# Nanobody design against a MoaD/ThiS family protein

## The starting design

The target is a MoaD/ThiS family protein from Bacillota, and the binder is a 125-residue nanobody. All structures and mutation effects here come from computational prediction, and none is measured.

Target sequence: MITVKIFGTFRLDSGLKQMQADVKTAKELYPLIMDEVKRIDPNTKLTIKDVKGCILSRGGKQISPSTRLDDGDVICLVPAVAGG

Starting nanobody: QVQLVESGGGSVQAGGSLRLSCAASGKISDIEMMGWFRQAPGKEREGVAALYVVIDLPYYADSVKGRFTVSLDNAKNTVYLQMNSLKPEDTALYYCAAREKYYSSRFDPSLYDYWGQGTQVTVSA

Predicted complex (target, then binder):
Amino acid sequence: MITVKIFGTFRLDSGLKQMQADVKTAKELYPLIMDEVKRIDPNTKLTIKDVKGCILSRGGKQISPSTRLDDGDVICLVPAVAGG
Amino acid sequence: QVQLVESGGGSVQAGGSLRLSCAASGKISDIEMMGWFRQAPGKEREGVAALYVVIDLPYYADSVKGRFTVSLDNAKNTVYLQMNSLKPEDTALYYCAAREKYYSSRFDPSLYDYWGQGTQVTVSA
């Protein structure tokens, strides 16, 4: 079970603060994050491109979409947008 | 407007392989998912494979998992369906489809905006 924590403008725009997921790679989180975003706001303008544009981190280090995940991992989703 | 053109269908013996192609043209930059569907005579259209194109993440129907592979060639704007270990029950008219909006359902044909004409695949015993 993976814990995903949402930060920054993506958290504000989506209304999503945190979720649980059970996946093996980081990019498998993207459709699941979108499912939760649309559940909270069915009229959202956010897309998978918006999720992909964020930074994923584990333990303070950026990870790639192809990174394998382990049970108990905490993944942070942080917008890459600066000053915006 | 997006146009989809399938090719690569044909007849093959059981255990054989075929590769289907779906060439996409027009305003393709907004496509979020491309999928392959099939319809056998007297049956409803069913999903076979789907690809979240932006993140290159494929999903497959249970009946084809391990035998079929969907892939994208960005340079040619073409999606492929590699079909290995074909069975007579794979006989169907195969369609390429694309959609712009995100939906949780991957294989609901009513959620796809653009469709190809179909290409016939026939697998004999």

Residues are numbered sequentially along each chain, not by an antibody scheme.

The nanobody sits on a helical face of the target. In CDR2, Y52, V54, I55 and L57 cover a patch around target Y30, P31 and I48, with backbone hydrogen bonds from I55 and D56 to target K27 and from V54 to target K52. In CDR3, Y102 lies across target P31, M34, K38 and I48, and both Y102 and S104 hydrogen bond to target D35. In CDR1, S29 makes a backbone hydrogen bond to target K49.

Each round mutates the baseline, the best nanobody so far, and is compared with it.

## The three loops on the helical face

Round 1, Y59E/S104T, is predicted to diminish binding sharply. Y59 only grazes target P31 in the baseline, while S104 hydrogen bonds to target D35. The variant has no reliable placement, and the effects of the new charge and the branched threonine cannot be separated.

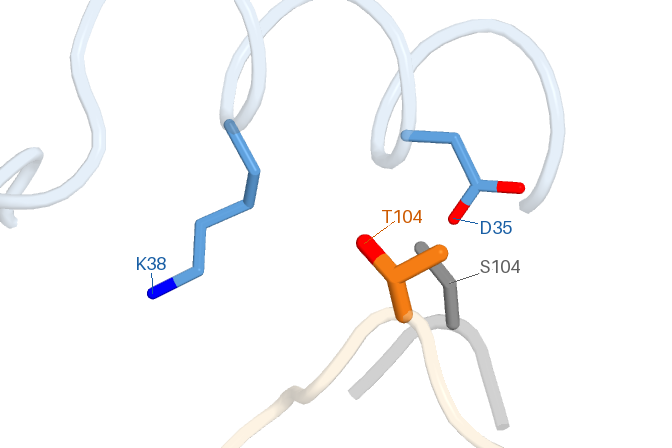
S104T beside target D35 and K38, with the old side chain in gray, the new one in orange and target residues in blue. The close-ups each come from a single predicted structure, whose polar contacts are dashed; the text counts only contacts that most of the models share.

Round 2, S29G/Y102P, comes out far behind in the prediction, with no dependable binding mode. Glycine could keep the backbone bond from position 29 to target K49, though it loosens the loop. Proline removes the ring and hydroxyl that Y102 sets against the target, a plausible cause that this pair does not isolate.

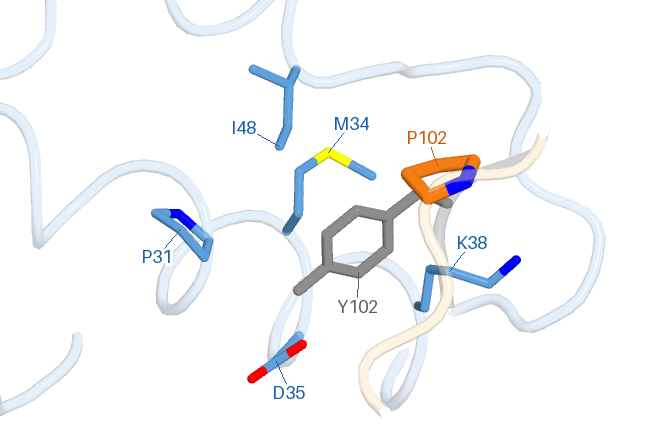
Y102P, overlaid on the earlier design's pose, with target P31, M34, D35, K38 and I48.

In round 3, Y59N makes predicted affinity fall steeply, and the docking becomes uncertain. Losing a glancing contact with target P31 does not explain so large an effect.

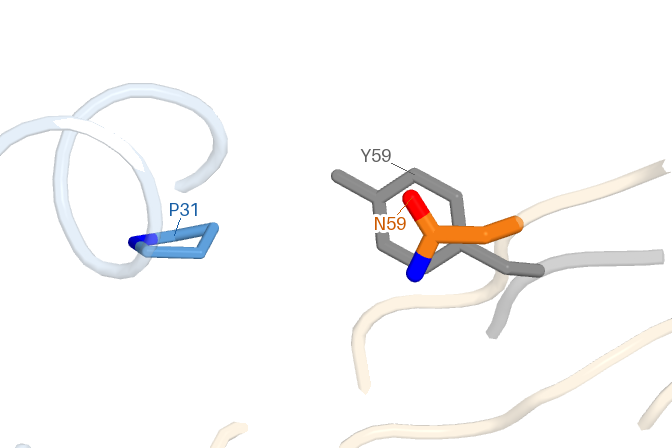
Y59N near target P31.

Round 4, S29W/V54Y, is computed to be strongly unfavorable. Both original residues are small and close enough for backbone hydrogen bonds, and V54 also rests against target K49 and K52. Large rings may not fit here, but the complex is too uncertain to show whether either one clashes.

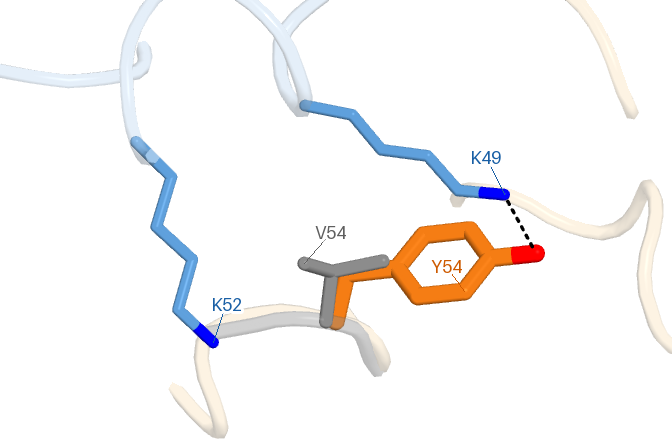
V54Y with target K49 and K52.

## CDR1 and CDR2 at the rim

Round 5, D30S, is expected to reduce affinity greatly and leaves the binding mode unresolved. D30 only brushes target K49. Its negative charge may still help on a side of the target that carries both K49 and K52.

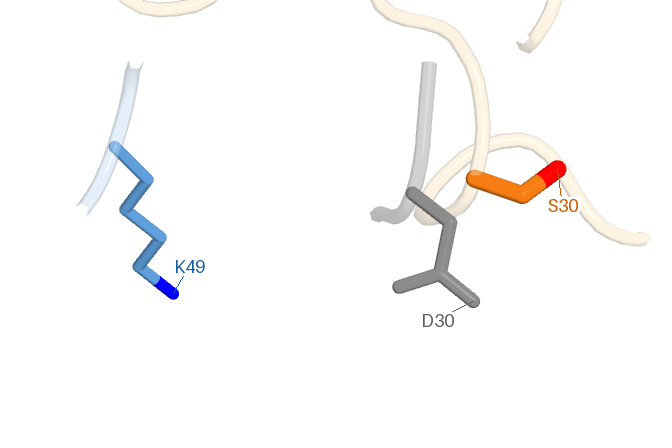
D30S near target K49.

With Y59L in round 6, predicted affinity drops far below the baseline, and no trustworthy complex emerges. Leucine is hydrophobic, but that alone seems insufficient to replace the tyrosine beside target P31.

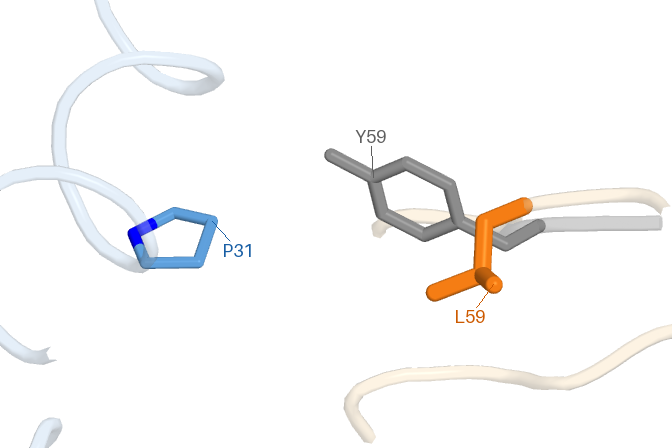
Y59L near target P31.

Round 7, Y59R, also comes out far behind in the prediction. Arginine offers length and a charge opposite to that of nearby target E28, yet the nanobody finds no convincing position.

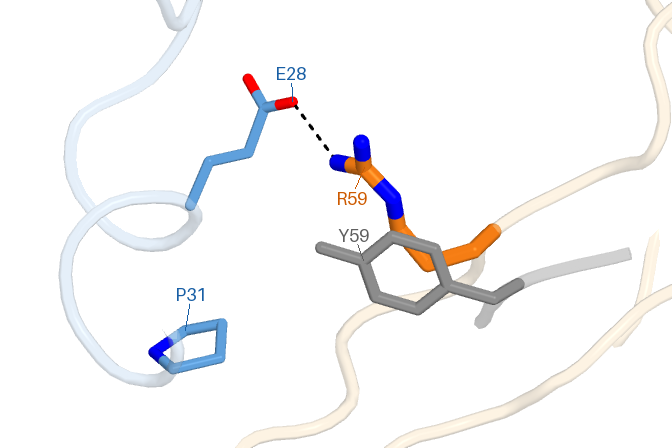
Y59R with target E28 and P31.

## CDR3 at target D35 and the neighboring CDR2

Round 8, Y102K, is predicted to diminish binding severely, and the placement is unreliable. Y102 covers target P31, M34, K38 and I48 while hydrogen bonding to D35 and the P31 backbone. A thin, flexible lysine probably cannot fill that space, and it would bring positive charge close to target K38.

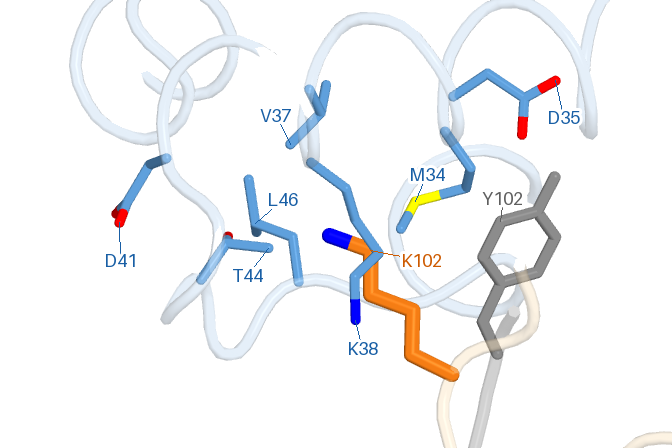
Y102K, overlaid on the earlier design's pose, with target M34, D35, V37, K38, D41, T44 and L46.

Round 9, S104K, is predicted to boost binding and becomes the baseline. The serine's hydrogen bond to target D35 gives way to a lysine lying against that residue. Longer reach and a complementary charge are likely reasons, although the model shows no salt bridge.

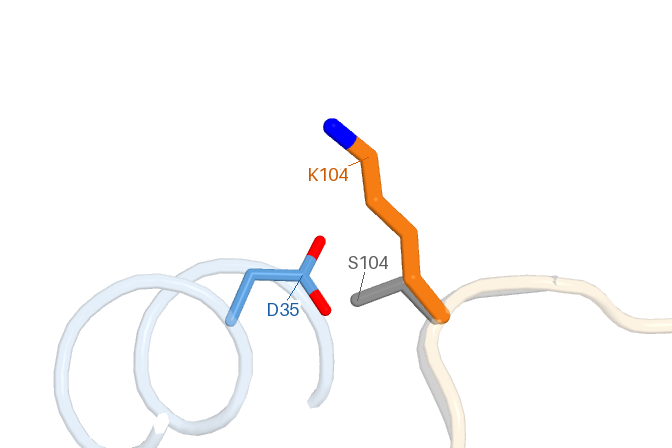
S104K beside target D35.

Round 10 repeats Y102K, now with K104 present, and is again computed to be strongly unfavorable. Here Y102 also rests on target D35 and makes a backbone hydrogen bond to target K38. Without the ring the docking is uncertain, so K104 does not appear to compensate.

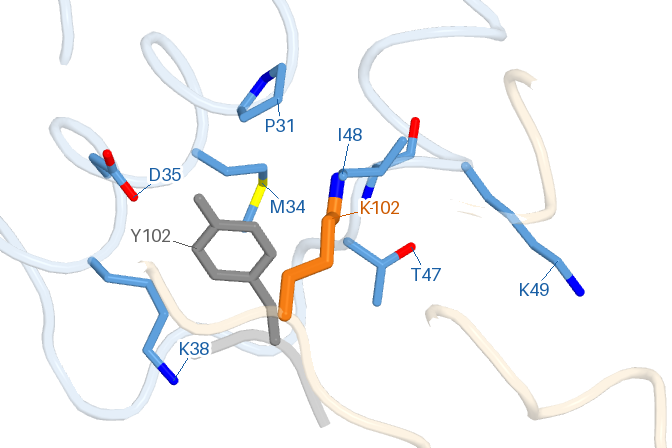
Y102K, overlaid on the earlier design's pose, with target P31, M34, D35, K38, T47, I48 and K49.

In round 11, Y59Q is expected to reduce affinity. Glutamine makes no consistent contact with the target. Elsewhere, V54 stops packing against target K52 and I55 loses its backbone bond to target K27, which suggests that Y59 helps position CDR2.

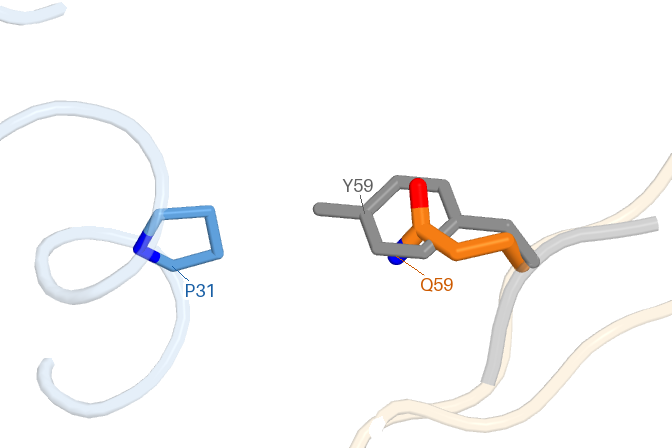
Y59Q near target P31.

Round 12, Y102W/K104R, comes out ahead in the prediction, and both mutations enter the baseline. W102 covers target P31, M34, K38 and I48 and keeps a hydrogen bond to D35, but not those to the P31 backbone or K38. R104 lies against target D35 as the lysine did. Y52 and I55 lose their packing on target I48, and V54 its packing on target K52. The broader ring may offset these losses, though this round alone cannot credit either mutation.

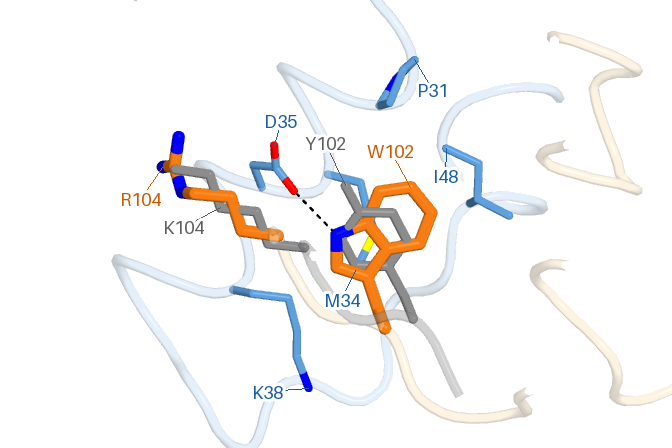
Y102W/K104R with target P31, M34, D35, K38 and I48.

## CDR2 beside target E28 and P31

Round 13, L57E, sends predicted affinity sharply down, with no credible docking. L57 rests on target K27, E28 and P31. Glutamate could in principle pair with that lysine, but it gives up hydrophobic surface and puts negative charge next to target E28, which probably matters more.

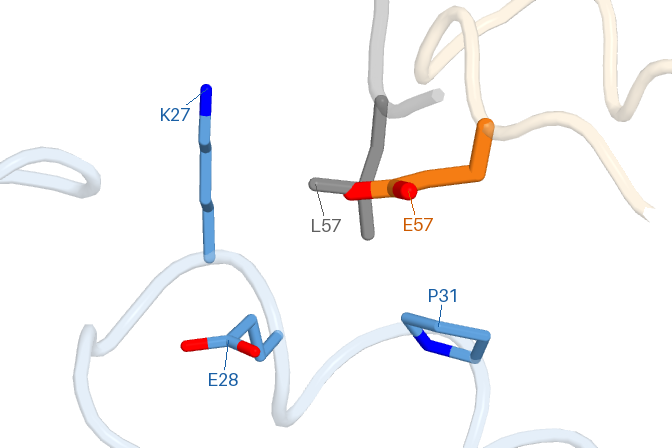
L57E with target K27, E28 and P31.

Round 14, Y59F, is computed to be highly unfavorable, and the binding mode is again unresolved. Phenylalanine keeps the ring, so the hydroxyl appears to matter. Y59's faint contacts with target E28 and P31 do not reveal why.

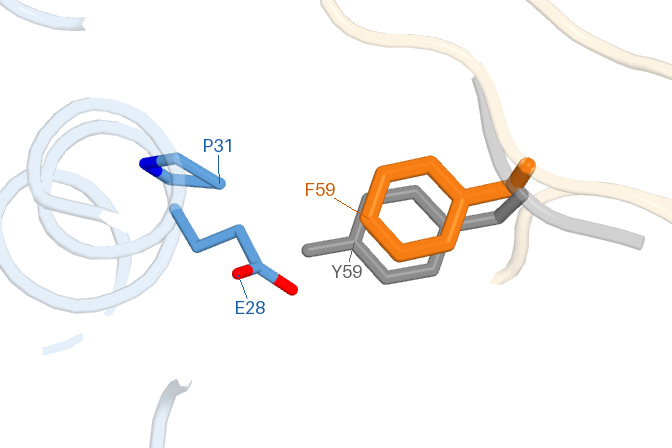
Y59F with target E28 and P31.

## The edges of CDR3 and CDR2

Round 15, R104K, is expected to enhance affinity and becomes the baseline. Both side chains lie against target D35, so the contacts do not explain the preference for lysine. This design differs from the round 9 baseline only by Y102W and is ahead of it in the prediction, so the tryptophan earns credit of its own.

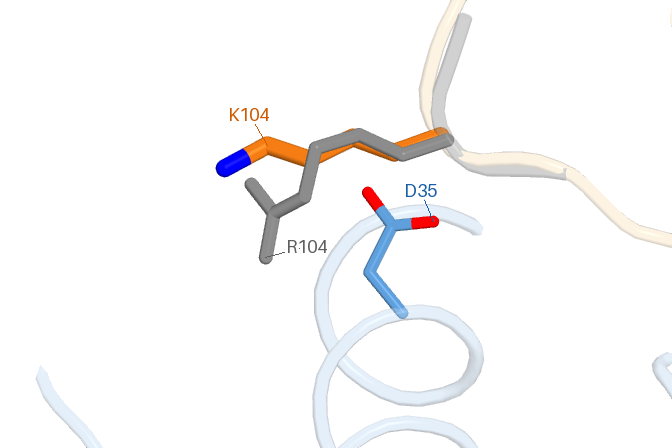
R104K beside target D35.

In round 16, K104A is predicted to diminish binding greatly. Alanine scarcely reaches target D35. It has neither the length and charge of lysine or arginine nor the hydroxyl of serine, so engaging this aspartate seems important.

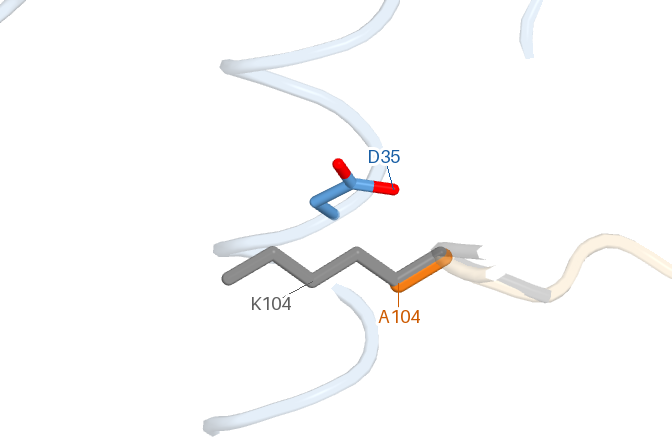
K104A near target D35.

Round 17, Y103R, leaves predicted affinity about unchanged and is not carried forward. Both residues only skim target D35. Positive charge seems to add little where the side chain is so weakly engaged.

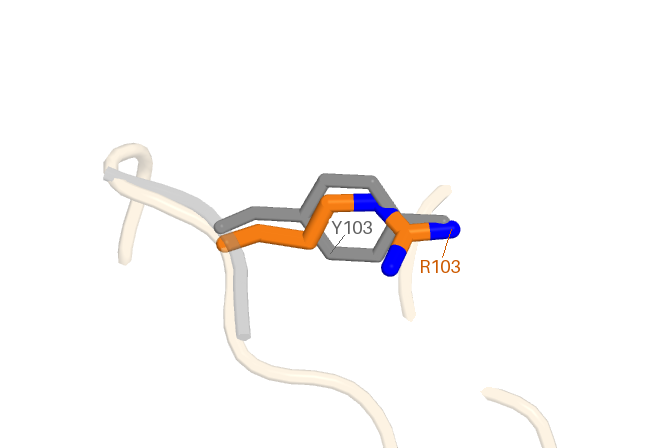
Y103R, with no target residue close enough to be drawn.

Round 18 returns to Y59L, which comes out behind in the prediction. The light contacts with target E28 and P31 are gone, and leucine forms no lasting ones. Binder R106 gains a salt bridge to target D35, but the design as a whole still trails the baseline.

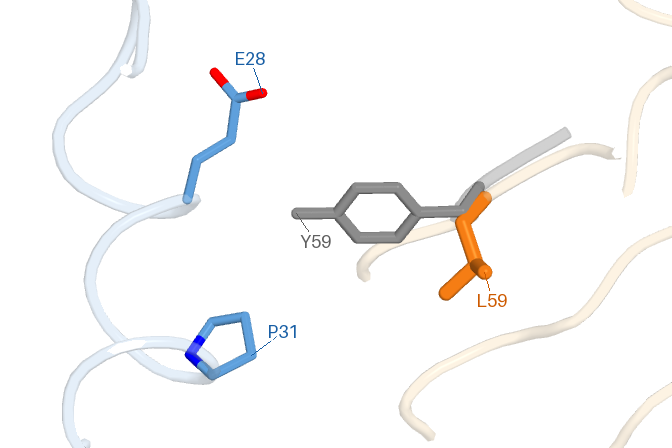
Y59L with target E28 and P31.

## What the target wants

The best design is the round 15 baseline, which carries Y102W/S104K relative to the start. It comes out far ahead of the starting nanobody in the prediction, with a confidently modelled interface.

Final nanobody: QVQLVESGGGSVQAGGSLRLSCAASGKISDIEMMGWFRQAPGKEREGVAALYVVIDLPYYADSVKGRFTVSLDNAKNTVYLQMNSLKPEDTALYYCAAREKWYKSRFDPSLYDYWGQGTQVTVSA

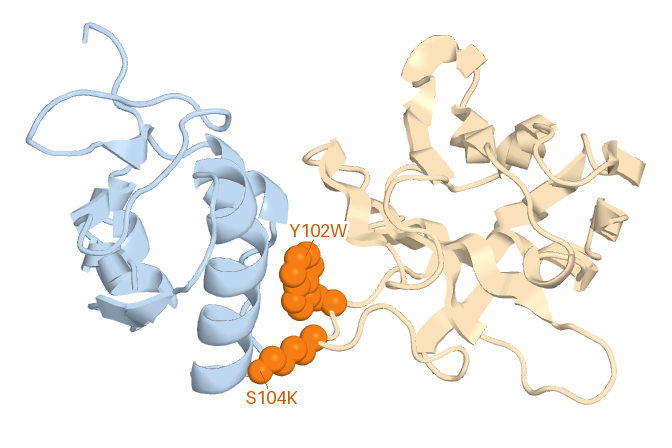
The final complex, with the target in pale blue, the binder in pale orange and the side chains that differ from the start as orange spheres.

The predictions favor a large aromatic at binder position 102 that covers target P31, M34, K38 and I48 and can hydrogen bond to D35. Tryptophan does better than tyrosine. At position 104 they favor a long, positive side chain against target D35, with lysine ahead of both arginine and serine.

CDR2 carries the rest of the modelled interface. Y52 rests on target P31, V54 on I48 and K49, I55 on Y30, P31, I48 and K52, and L57 on K27, E28 and P31. Backbone hydrogen bonds to target K27 and K52 accompany this hydrophobic packing. Of these binder residues, only L57 is tested alone.

The predictions also favor keeping Y59 and D30 despite their slight contact with the target, and no tested replacement for Y59 matches tyrosine. They argue against lysine at 102, alanine at 104 and glutamate at 57, while position 103 tolerates arginine without benefit. Proline at 102, threonine at 104, glycine or tryptophan at 29 and tyrosine at 54 appear only in unfavorable pairs, so their individual effects remain unknown.